# An antibody Fv against an HxlR-family regulator

The surface this antibody covers combines a helical patch bearing lysines with a pair of strands joined by a loop of acidic and hydrophobic residues. It belongs to an HxlR-family transcriptional regulator from Methanocaldococcaceae. All structures and binding outcomes here are computed predictions, not measurements.

Target sequence: MENLLKLLAKKHVKEILQYLDTHGEVHFGQLHKDLNIHKGTLGNILDELVESEILNKRREETDALLPKTYYSLTNFGKRVLMVYKLCNALKKEDDTPIKIIYGDKVIASSY

Starting antibody: VH: EVQLQQSGAELVRPGALVKLSCKASGFSFRNNLIHWVKQRPEQGLEWIGWIRPRDSATIYDPRFRGKASITADTSSNTAYLQLSSLTSEDAAVYYCATVLFIEGILYLYWGQGTTLTVSA VL: DIQMTQSPSSLFASLGGKVTITCKASQDIDDDVAWFQHKPGKGPRLLIHYTDTLQPGIPSRFSGSGSGRDYSFSISNLEPEDIATYYCLQYYTGSTFGGGTKLEIK

Predicted structure:
């Protein structure tokens, strides 16, 4: 948990995960261009996210000497986006209760 | 250790056919592409194509269709480049290569090259 | 077919200096450019792929840049071991090498 929260708080991580949630599987170059993140920084973050099983990394055999690299969210990675949604809900200035439901069971409540 | 060991130099006549070999060791031959590249001093480097040994799928650069044929023998871990109807334009050094991912990092390995000379 | 026009075809430079080699593609190739060092008797050594990503073990004095159709490769602090022929490669569709640049150091 602490390692996951630390990773999710790193610069660019939310932006990357939201982009992939919207666009699906994306080539490294598209991420670099659309997010305007320095390639070295982006590469390091993507590798960390793959190591944490938040992203998949796929290499495509092509009609060329060198392959292309694509990134996408894992099922775990898609669920991890819920952390950012929860943070937004917690910042609201109303007294609306927040319940966290796992399957059929409420596992946490703001009351 | 990853190695690609190519066959020795060839001297052939115009119009002939030649088959060059590339023997792989140190990695999974059947699951990794073997590429072929032609090198001439004046014209530089040209990518010929690749083979996937497990199912013999191939892709060729259009300039080499009808000239080159790439095959593989998984029992001997050897890829082959066959060149037909040889002319002086085919005289070159030919390299085989493979791209491997080791711990997520791309590595490109080369054979030592095979010199093909075409003479009357 | 995508053409790669590499310039210059040959270079002379001094030890410790800097050189820059360019490649122009016949169309946008989405940063799918690699740079190779080729010495006689060896296969071409991959230095950089995807425009500016250095291979492991390649010194930071090698660099790449560019976008769209226009790409550059530079070597700073030139050393005697840098004497070689350098090639760009596009791998967006098919594979096309540039014509090469022979680097000589005085």
């Amino acid at each position: 948990m602490e390692n996951l929260l630390k990773l999710l708080a790193k610069k660019h991580v939310k932006e990357i995960l939201q982009y992939l949630d919207t666009h699906g599987e994306v080539h490294f170059g598209q991420l670099h261009k659309d997010l305007n993140i320095h390639k070295g920084t982006l590469g390091n973050i993507l590798d960390e996210l793959v190591e944490s099983e938040i992203l998949n990394k796929r290499r495509e055999e092509t009609d060329a000497l060198l392959p292309k690299t694509y990134y996408s969210l894992t099922n775990f990675g898609k669920r991890v986006l819920m952390v950012y949604k929860l943070c937004n809900a917690l910042k609201k200035e109303d007294d609306t209760p927040i319940k966290i439901i796992y399957g059929d069971k409420v596992i946490a409540s703001s009351y | 250790e990853v190695q690609l060991q190519q066959s020795g130099a060839e001297l052939v006549r115009p119009g002939a056919l030649v088959k060059l070999s590339c023997k792989a060791s140190g990695f999974s031959f059947r699951n990794n592409l073997i590429h072929w590249v032609k090198q001439r001093p004046e014209q530089g480097l040209e990518w010929i194509g690749w083979i996937r040994p497990r199912d013999s799928a191939t892709i060729y650069d259009p300039r080499f269709r009808g000239k080159a044929s790439i095959t593989a023998d998984t029992s001997s871990n050897t890829a082959y480049l066959q060149l037909s109807s040889l002319t002086s334009e085919d005289a070159a050094v030919y390299y085989c290569a493979t791209v491997l991912f080791i711990e997520g990092i791309l590595y490109l390995y080369w054979g030592q090259g095979t010199t093909l000379t075409v003479s009357a | 077919d995508i053409q790669m026009t590499q310039s210059p075809s040959s270079l002379f430079a001094s030890l410790g200096g800097k050189v820059t080699i360019t490649c122009k593609a016949s169309q946008d190739i989405d940063d799918d450019v690699a740079w190779f060092q080729h010495k006689p008797g060896k296969g071409p050594r991959l230095l950089i792929h995807y425009t500016d990503t250095l291979q492991p073990g390649i010194p930071s004095r090698f660099s790449g840049s560019g976008s769209g159709r226009d790409y550059s490769f530079s070597i700073s602090n030139l050393e005697p071991e840098d004497i070689a022929t350098y090639y760009c490669l596009q791998y967006y569709t098919g594979s096309t090498f540039g014509g090469g640049t022979k680097l000589e150091i005085k």

Numbering is sequential along each chain and follows no antibody scheme. At the start, both antibody chains surround the target loop from Glu61 to Pro67, while light-chain aspartates pair with target Lys33, Lys39 and Lys68. Each mutant is compared with its parent sequence, the best design up to that point.

## 1. Heavy-chain G104S

Heavy-chain G104S leaves the modelled interface essentially unchanged, and the parent sequence stays. This CDR-H3 residue hydrogen-bonds to target Arg59 through its backbone, which serine can do as readily as glycine.

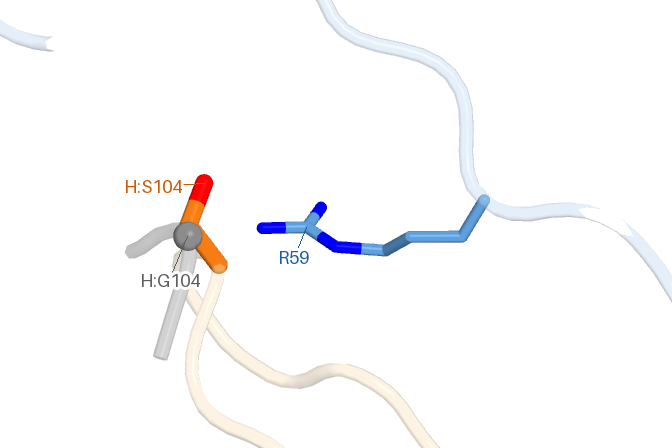
Heavy-chain G104S beside target Arg59, with the old side chain gray, the new one orange and target residues blue. Only one of the repeated predictions is pictured each time, with dashes for its possible hydrogen bonds; the text counts only contacts that most of the models share.

## 2. Heavy-chain L33Y + G104D, light-chain D30L

Heavy-chain L33Y + G104D with light-chain D30L is predicted to stabilize the complex, and this mutant becomes the parent sequence. Heavy-chain Tyr33, in CDR-H1, rests against target Glu61 as the leucine did, and heavy-chain Asp104 forms a salt bridge with target Arg59.

In CDR-L1, Leu30 gives up a salt bridge to target Lys33 and lies along target Gly29, Gln30 and Lys33, while light-chain Asp28 takes over the charge pairing. Light-chain Asp31 and Asp32 lose their salt bridges. Broader coverage of the helix may help, but no single mutation can take the credit.

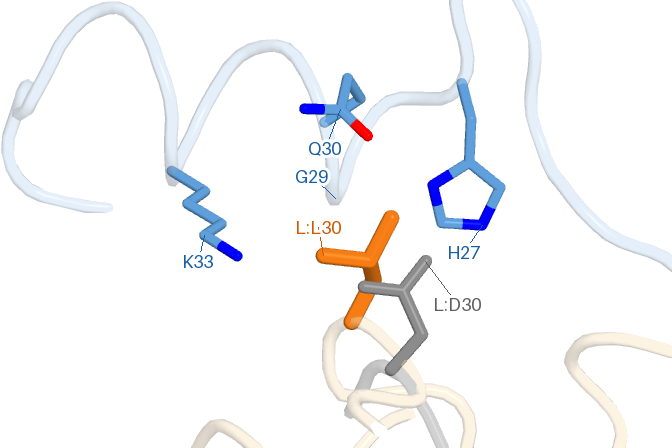
Light-chain D30L with target His27, Gly29, Gln30 and Lys33.

## 3. Heavy-chain Y33H + V99W, light-chain D28E + S95M

The mutant carrying heavy-chain Y33H + V99W and light-chain D28E + S95M comes out far behind in the prediction and is discarded. In the parent sequence, these positions meet target Glu61, Pro67, Lys33 and the Leu65 backbone, respectively. The mutant cannot be placed reliably on the target, so its contacts are unknown. Crowding of the target loop by the bulky tryptophan is one possible cause.

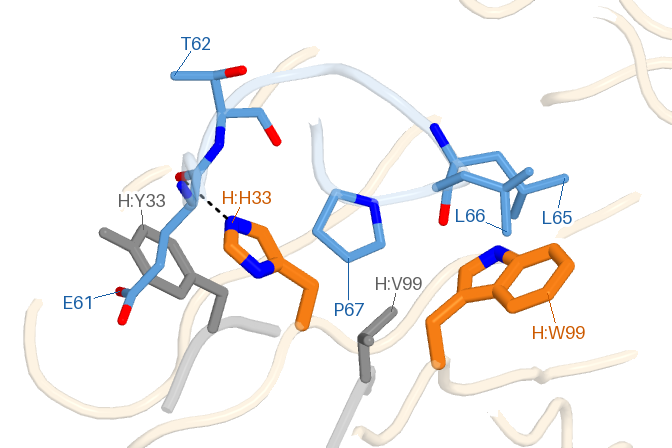
Heavy-chain Y33H + V99W with target Glu61, Thr62, Leu65, Leu66 and Pro67.

## 4. Light-chain Y50P + L89K + Y92H

With light-chain Y50P + L89K + Y92H, the modelled interaction gets weaker, so the parent sequence stands. Pro50 in CDR-L2 and His92 in CDR-L3 preserve backbone hydrogen bonds to target Lys39 and Lys68, but the proline loses the tyrosine's packing against target Phe28 and Lys39. Light-chain Lys89 gains a hydrogen bond to the target Ala64 backbone, yet brings a charge next to hydrophobic target Leu65. Either the missing aromatic ring or the added charge could be costly.

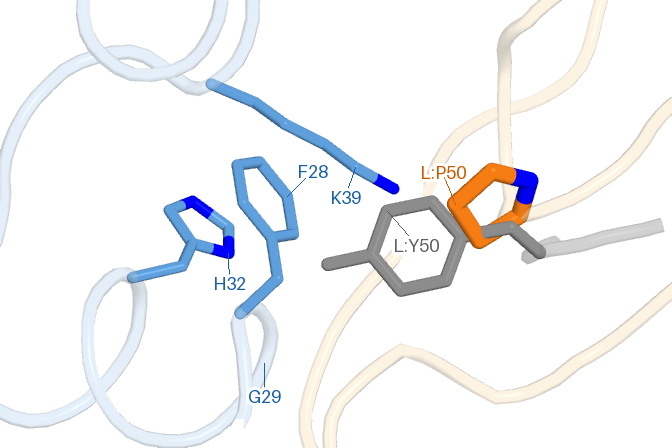
Light-chain Y50P with target Phe28, Gly29, His32 and Lys39.

## 5. Light-chain D32G

Light-chain D32G comes out about level in the prediction and is not retained. Glycine gives up a hydrogen bond to target His27 and contact with target Lys68, while light-chain Tyr92 settles against that histidine. The aspartate appears dispensable, perhaps because a neighbor compensates.

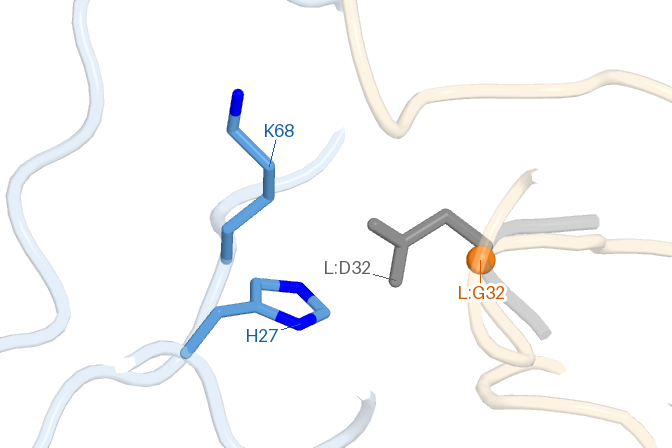
Light-chain D32G with target His27 and Lys68.

## 6. Light-chain T93S

Light-chain T93S makes no appreciable difference to predicted binding, and the parent sequence is kept. Either residue at this CDR-L3 position only grazes target Asp63, so threonine's extra methyl group probably contributes little.

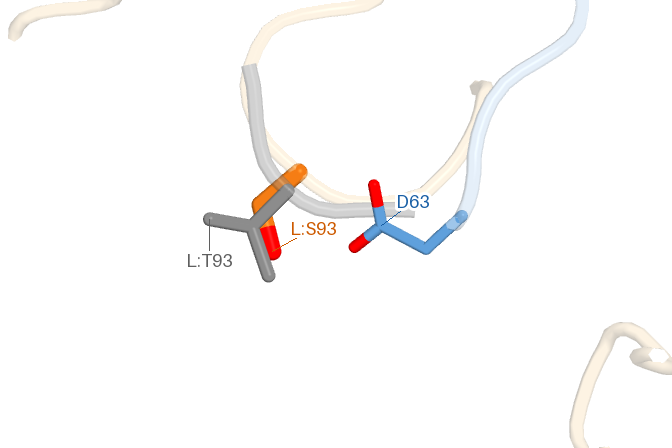
Light-chain T93S beside target Asp63.

## 7. Light-chain D31L

With light-chain D31L, the modelled interface improves, and the mutation is carried forward. The aspartate, no longer paired with target Lys39, only brushes target His32. Leucine fits against both, and light-chain Asp52 also gains packing with the lysine. Because this mutation stands alone, the gain belongs to it. The likely reason is that a histidine ring and the hydrocarbon stem of a lysine offer nonpolar surface, even in a patch that looks polar.

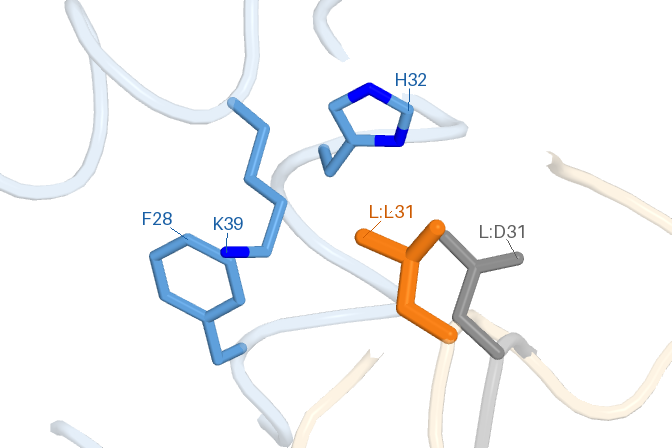
Light-chain D31L with target Phe28, His32 and Lys39.

## 8. Light-chain L31R + D32N + D52L

Light-chain L31R + D32N + D52L is predicted to destabilize the complex severely and is set aside. Light-chain Arg31 leaves target His32 and Lys39 and scarcely reaches Gln30. Light-chain Asn32 loses the hydrogen bond to target His27, and Leu52 in CDR-L2 trades a salt bridge with target Lys39 for contact with Lys33. Light-chain Leu30 also loses part of its hold on the helix. Adding a positive charge and removing negative ones near the target's lysines plausibly displaces this side of the antibody.

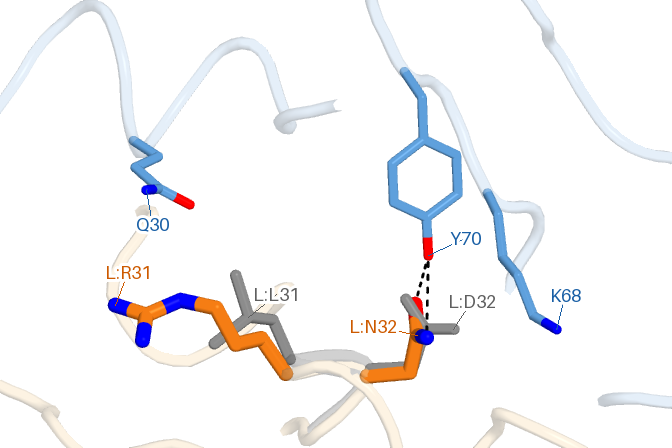
Light-chain L31R + D32N with target Gln30, Lys68 and Tyr70, the old binder superimposed on the new pose.

## 9. Light-chain V33L

After light-chain V33L, the modelled interaction is about as strong as before, and valine stays. Neither side chain at this CDR-L1 position makes lasting contact with the target. Light-chain Tyr50 loses its packing against target Lys39 at no evident cost.

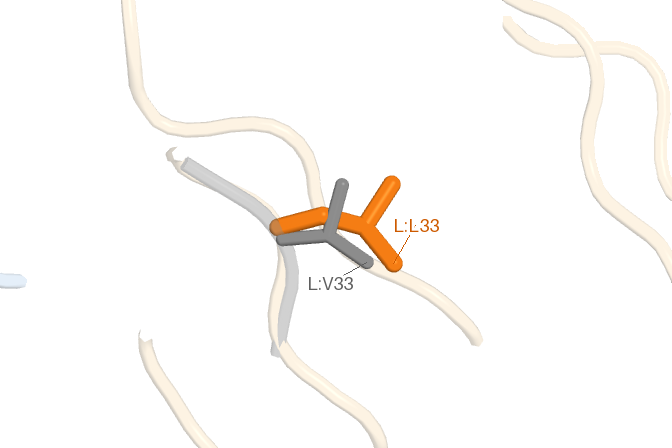
Light-chain V33L, with no target residue near enough to be drawn.

## 10. Heavy-chain Y33K + D104G, light-chain L30S + D32S

The mutant with heavy-chain Y33K + D104G and light-chain L30S + D32S is expected to be a weaker binder and is not adopted. Heavy-chain Lys33 gains salt bridges to target Glu60 and Glu61, while heavy-chain Gly104 forfeits those to target Lys57 and Arg59. Light-chain Ser30 reaches only target Gly29, and light-chain Ser32 has no stable partner. Since glycine is tolerated at the latter position, the lost leucine packing is the likelier light-chain culprit. Whatever the cause, the new salt bridges do not offset it.

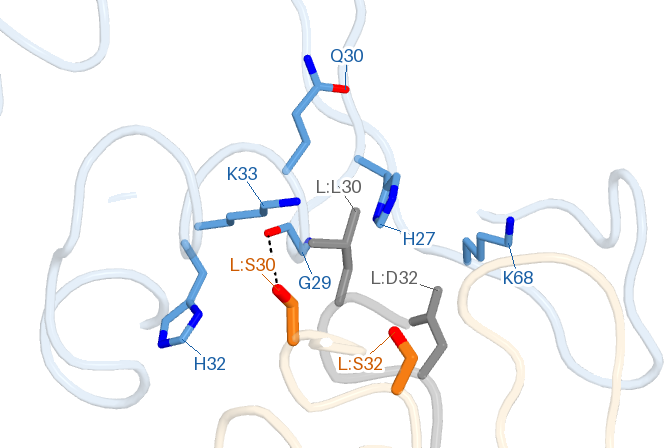
Light-chain L30S + D32S with target His27, Gly29, Gln30, Lys33 and Lys68.

## 11. Light-chain Y91R

Light-chain Y91R makes the modelled interface deteriorate sharply, so the tyrosine remains. In the parent sequence, this CDR-L3 ring lies against target Leu66 and Lys68. The mutant yields no trustworthy arrangement to inspect, but a flexible, positive side chain is probably ill suited to a site flanked by a leucine and a lysine.

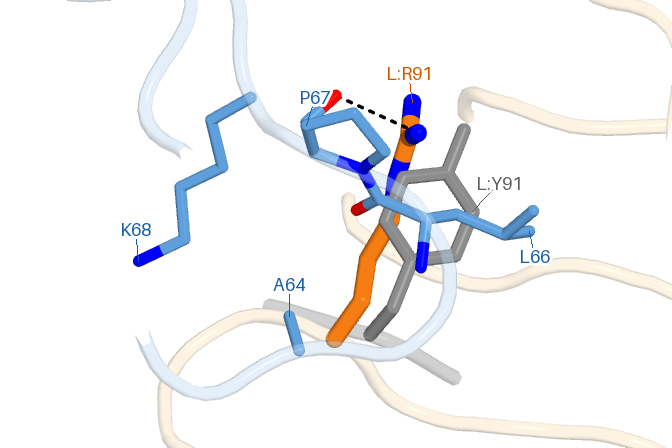
Light-chain Y91R with target Ala64, Leu66, Pro67 and Lys68.

## 12. Heavy-chain L106V, light-chain L31P + Y91W

Combining heavy-chain L106V with light-chain L31P + Y91W makes the modelled interaction much weaker, and none of these mutations is kept. The shorter Val106 in CDR-H3 hardly reaches target Leu66 and Pro67. Light-chain Pro31 and Trp91 keep their predecessors' partners, but light-chain Leu30 slips off target Gly29 and Gln30. Proline may distort CDR-L1, or tryptophan may be too large; the contacts alone do not explain so large a drop.

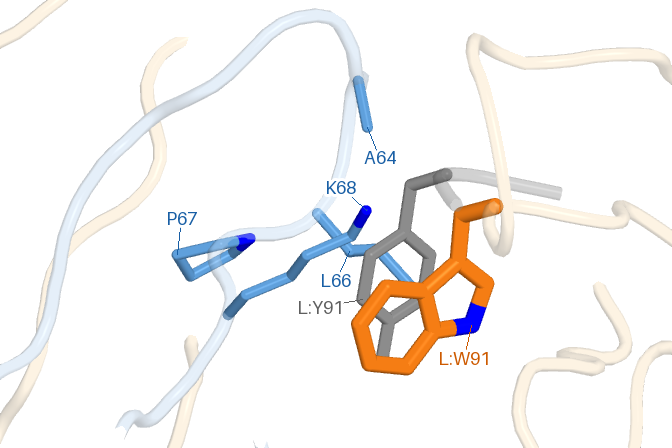
Light-chain Y91W with target Ala64, Leu66, Pro67 and Lys68.

## 13. Heavy-chain F101I + L106I, light-chain D32A + G94L

Heavy-chain F101I + L106I with light-chain D32A + G94L comes out ahead in the prediction and becomes the parent sequence. Both CDR-H3 isoleucines sit against target Arg59 and Pro67. Leu94 in CDR-L3 makes a backbone hydrogen bond to target Asp63, which the parent's glycine only skims. Light-chain Ala32 lets go of the target, while light-chain Tyr50 picks up a hydrogen bond to target His27 and light-chain Leu31 reaches target Phe28. A closer overall fit may explain the gain, though the mutations' contributions cannot be separated.

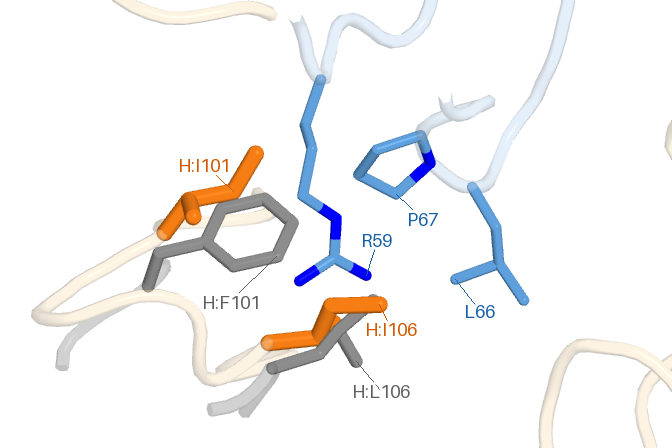
Heavy-chain F101I + L106I with target Arg59, Leu66 and Pro67.

## 14. Heavy-chain D104G + I105T, light-chain L31D

Heavy-chain D104G + I105T with light-chain L31D is expected to give a far weaker binder, and the parent sequence is unchanged. Heavy-chain Gly104 keeps the backbone hydrogen bond to target Arg59 but loses the salt bridges, and heavy-chain Thr105 gives up a marginal contact with that arginine. Light-chain Asp31 replaces packing against target Phe28, His32 and Lys39 with a hydrogen bond to the histidine. This reverses the mutation of mutant 7 and probably accounts for part of the loss.

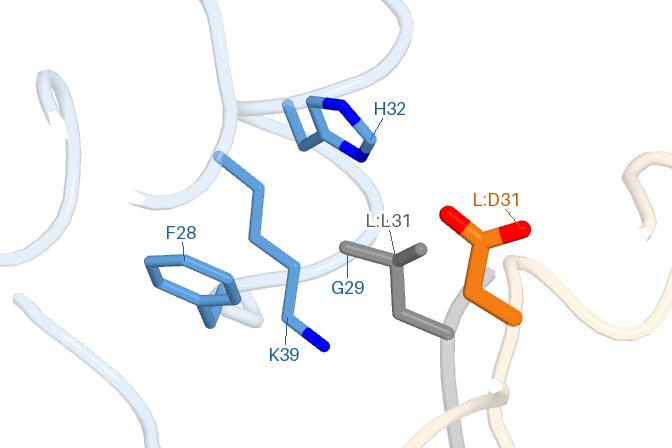
Light-chain L31D with target Phe28, Gly29, His32 and Lys39.

## 15. Heavy-chain D104S

Heavy-chain D104S is predicted to leave the stability of the complex about the same, and the aspartate is retained. Serine loses the salt bridges to target Lys57 and Arg59 but preserves the backbone hydrogen bond to the arginine. Those charge pairs thus seem to add little, perhaps because their attraction barely repays the cost of shedding water.

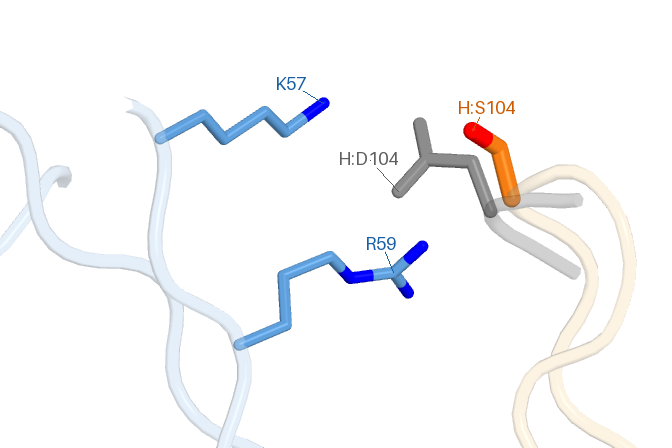
Heavy-chain D104S with target Lys57 and Arg59.

## What this target wants from a binder

The best design is mutant 13, which comes out far ahead of the start in the prediction and has a confidently modelled interface. It carries heavy-chain L33Y + F101I + G104D + L106I and light-chain D30L + D31L + D32A + G94L.

Final antibody: VH: EVQLQQSGAELVRPGALVKLSCKASGFSFRNNYIHWVKQRPEQGLEWIGWIRPRDSATIYDPRFRGKASITADTSSNTAYLQLSSLTSEDAAVYYCATVLIIEDIIYLYWGQGTTLTVSA VL: DIQMTQSPSSLFASLGGKVTITCKASQDILLAVAWFQHKPGKGPRLLIHYTDTLQPGIPSRFSGSGSGRDYSFSISNLEPEDIATYYCLQYYTLSTFGGGTKLEIK

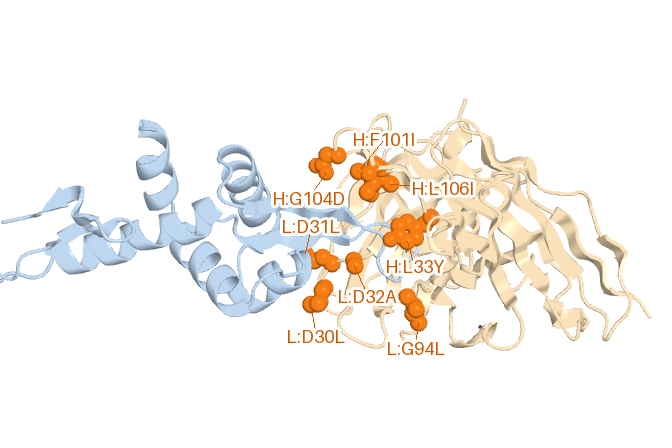
The final complex, with the target pale blue, the binder pale orange and side chains that differ from the start as orange spheres.

The predictions favor a nonpolar cradle for target Leu65, Leu66 and Pro67, built from heavy-chain Trp47, Val99, Ile101 and Ile106 and light-chain Leu46, Leu89, Tyr91 and Phe97. Hydrogen bonds involving backbone atoms secure its edges.

On the helical patch, they favor leucine at light-chain position 31, the only gain traced to a single mutation, and probably at position 30 too. Aromatic light-chain Tyr50 and acidic light-chain Asp28 and Asp52, the latter pair facing target Lys33 and Lys39, also seem worth keeping, although none is tested alone. Heavy-chain position 104 and light-chain positions 32, 33 and 93 tolerate the single substitutions tried.

The predictions disfavor arginine at light-chain position 91. With less certainty, they also argue against charge or proline at light-chain position 31, proline at 50, lysine at 89, and tryptophan at light-chain 91 or heavy-chain 99. Overall, they favor well-fitted nonpolar side chains over additional salt bridges, despite the many charges on this surface.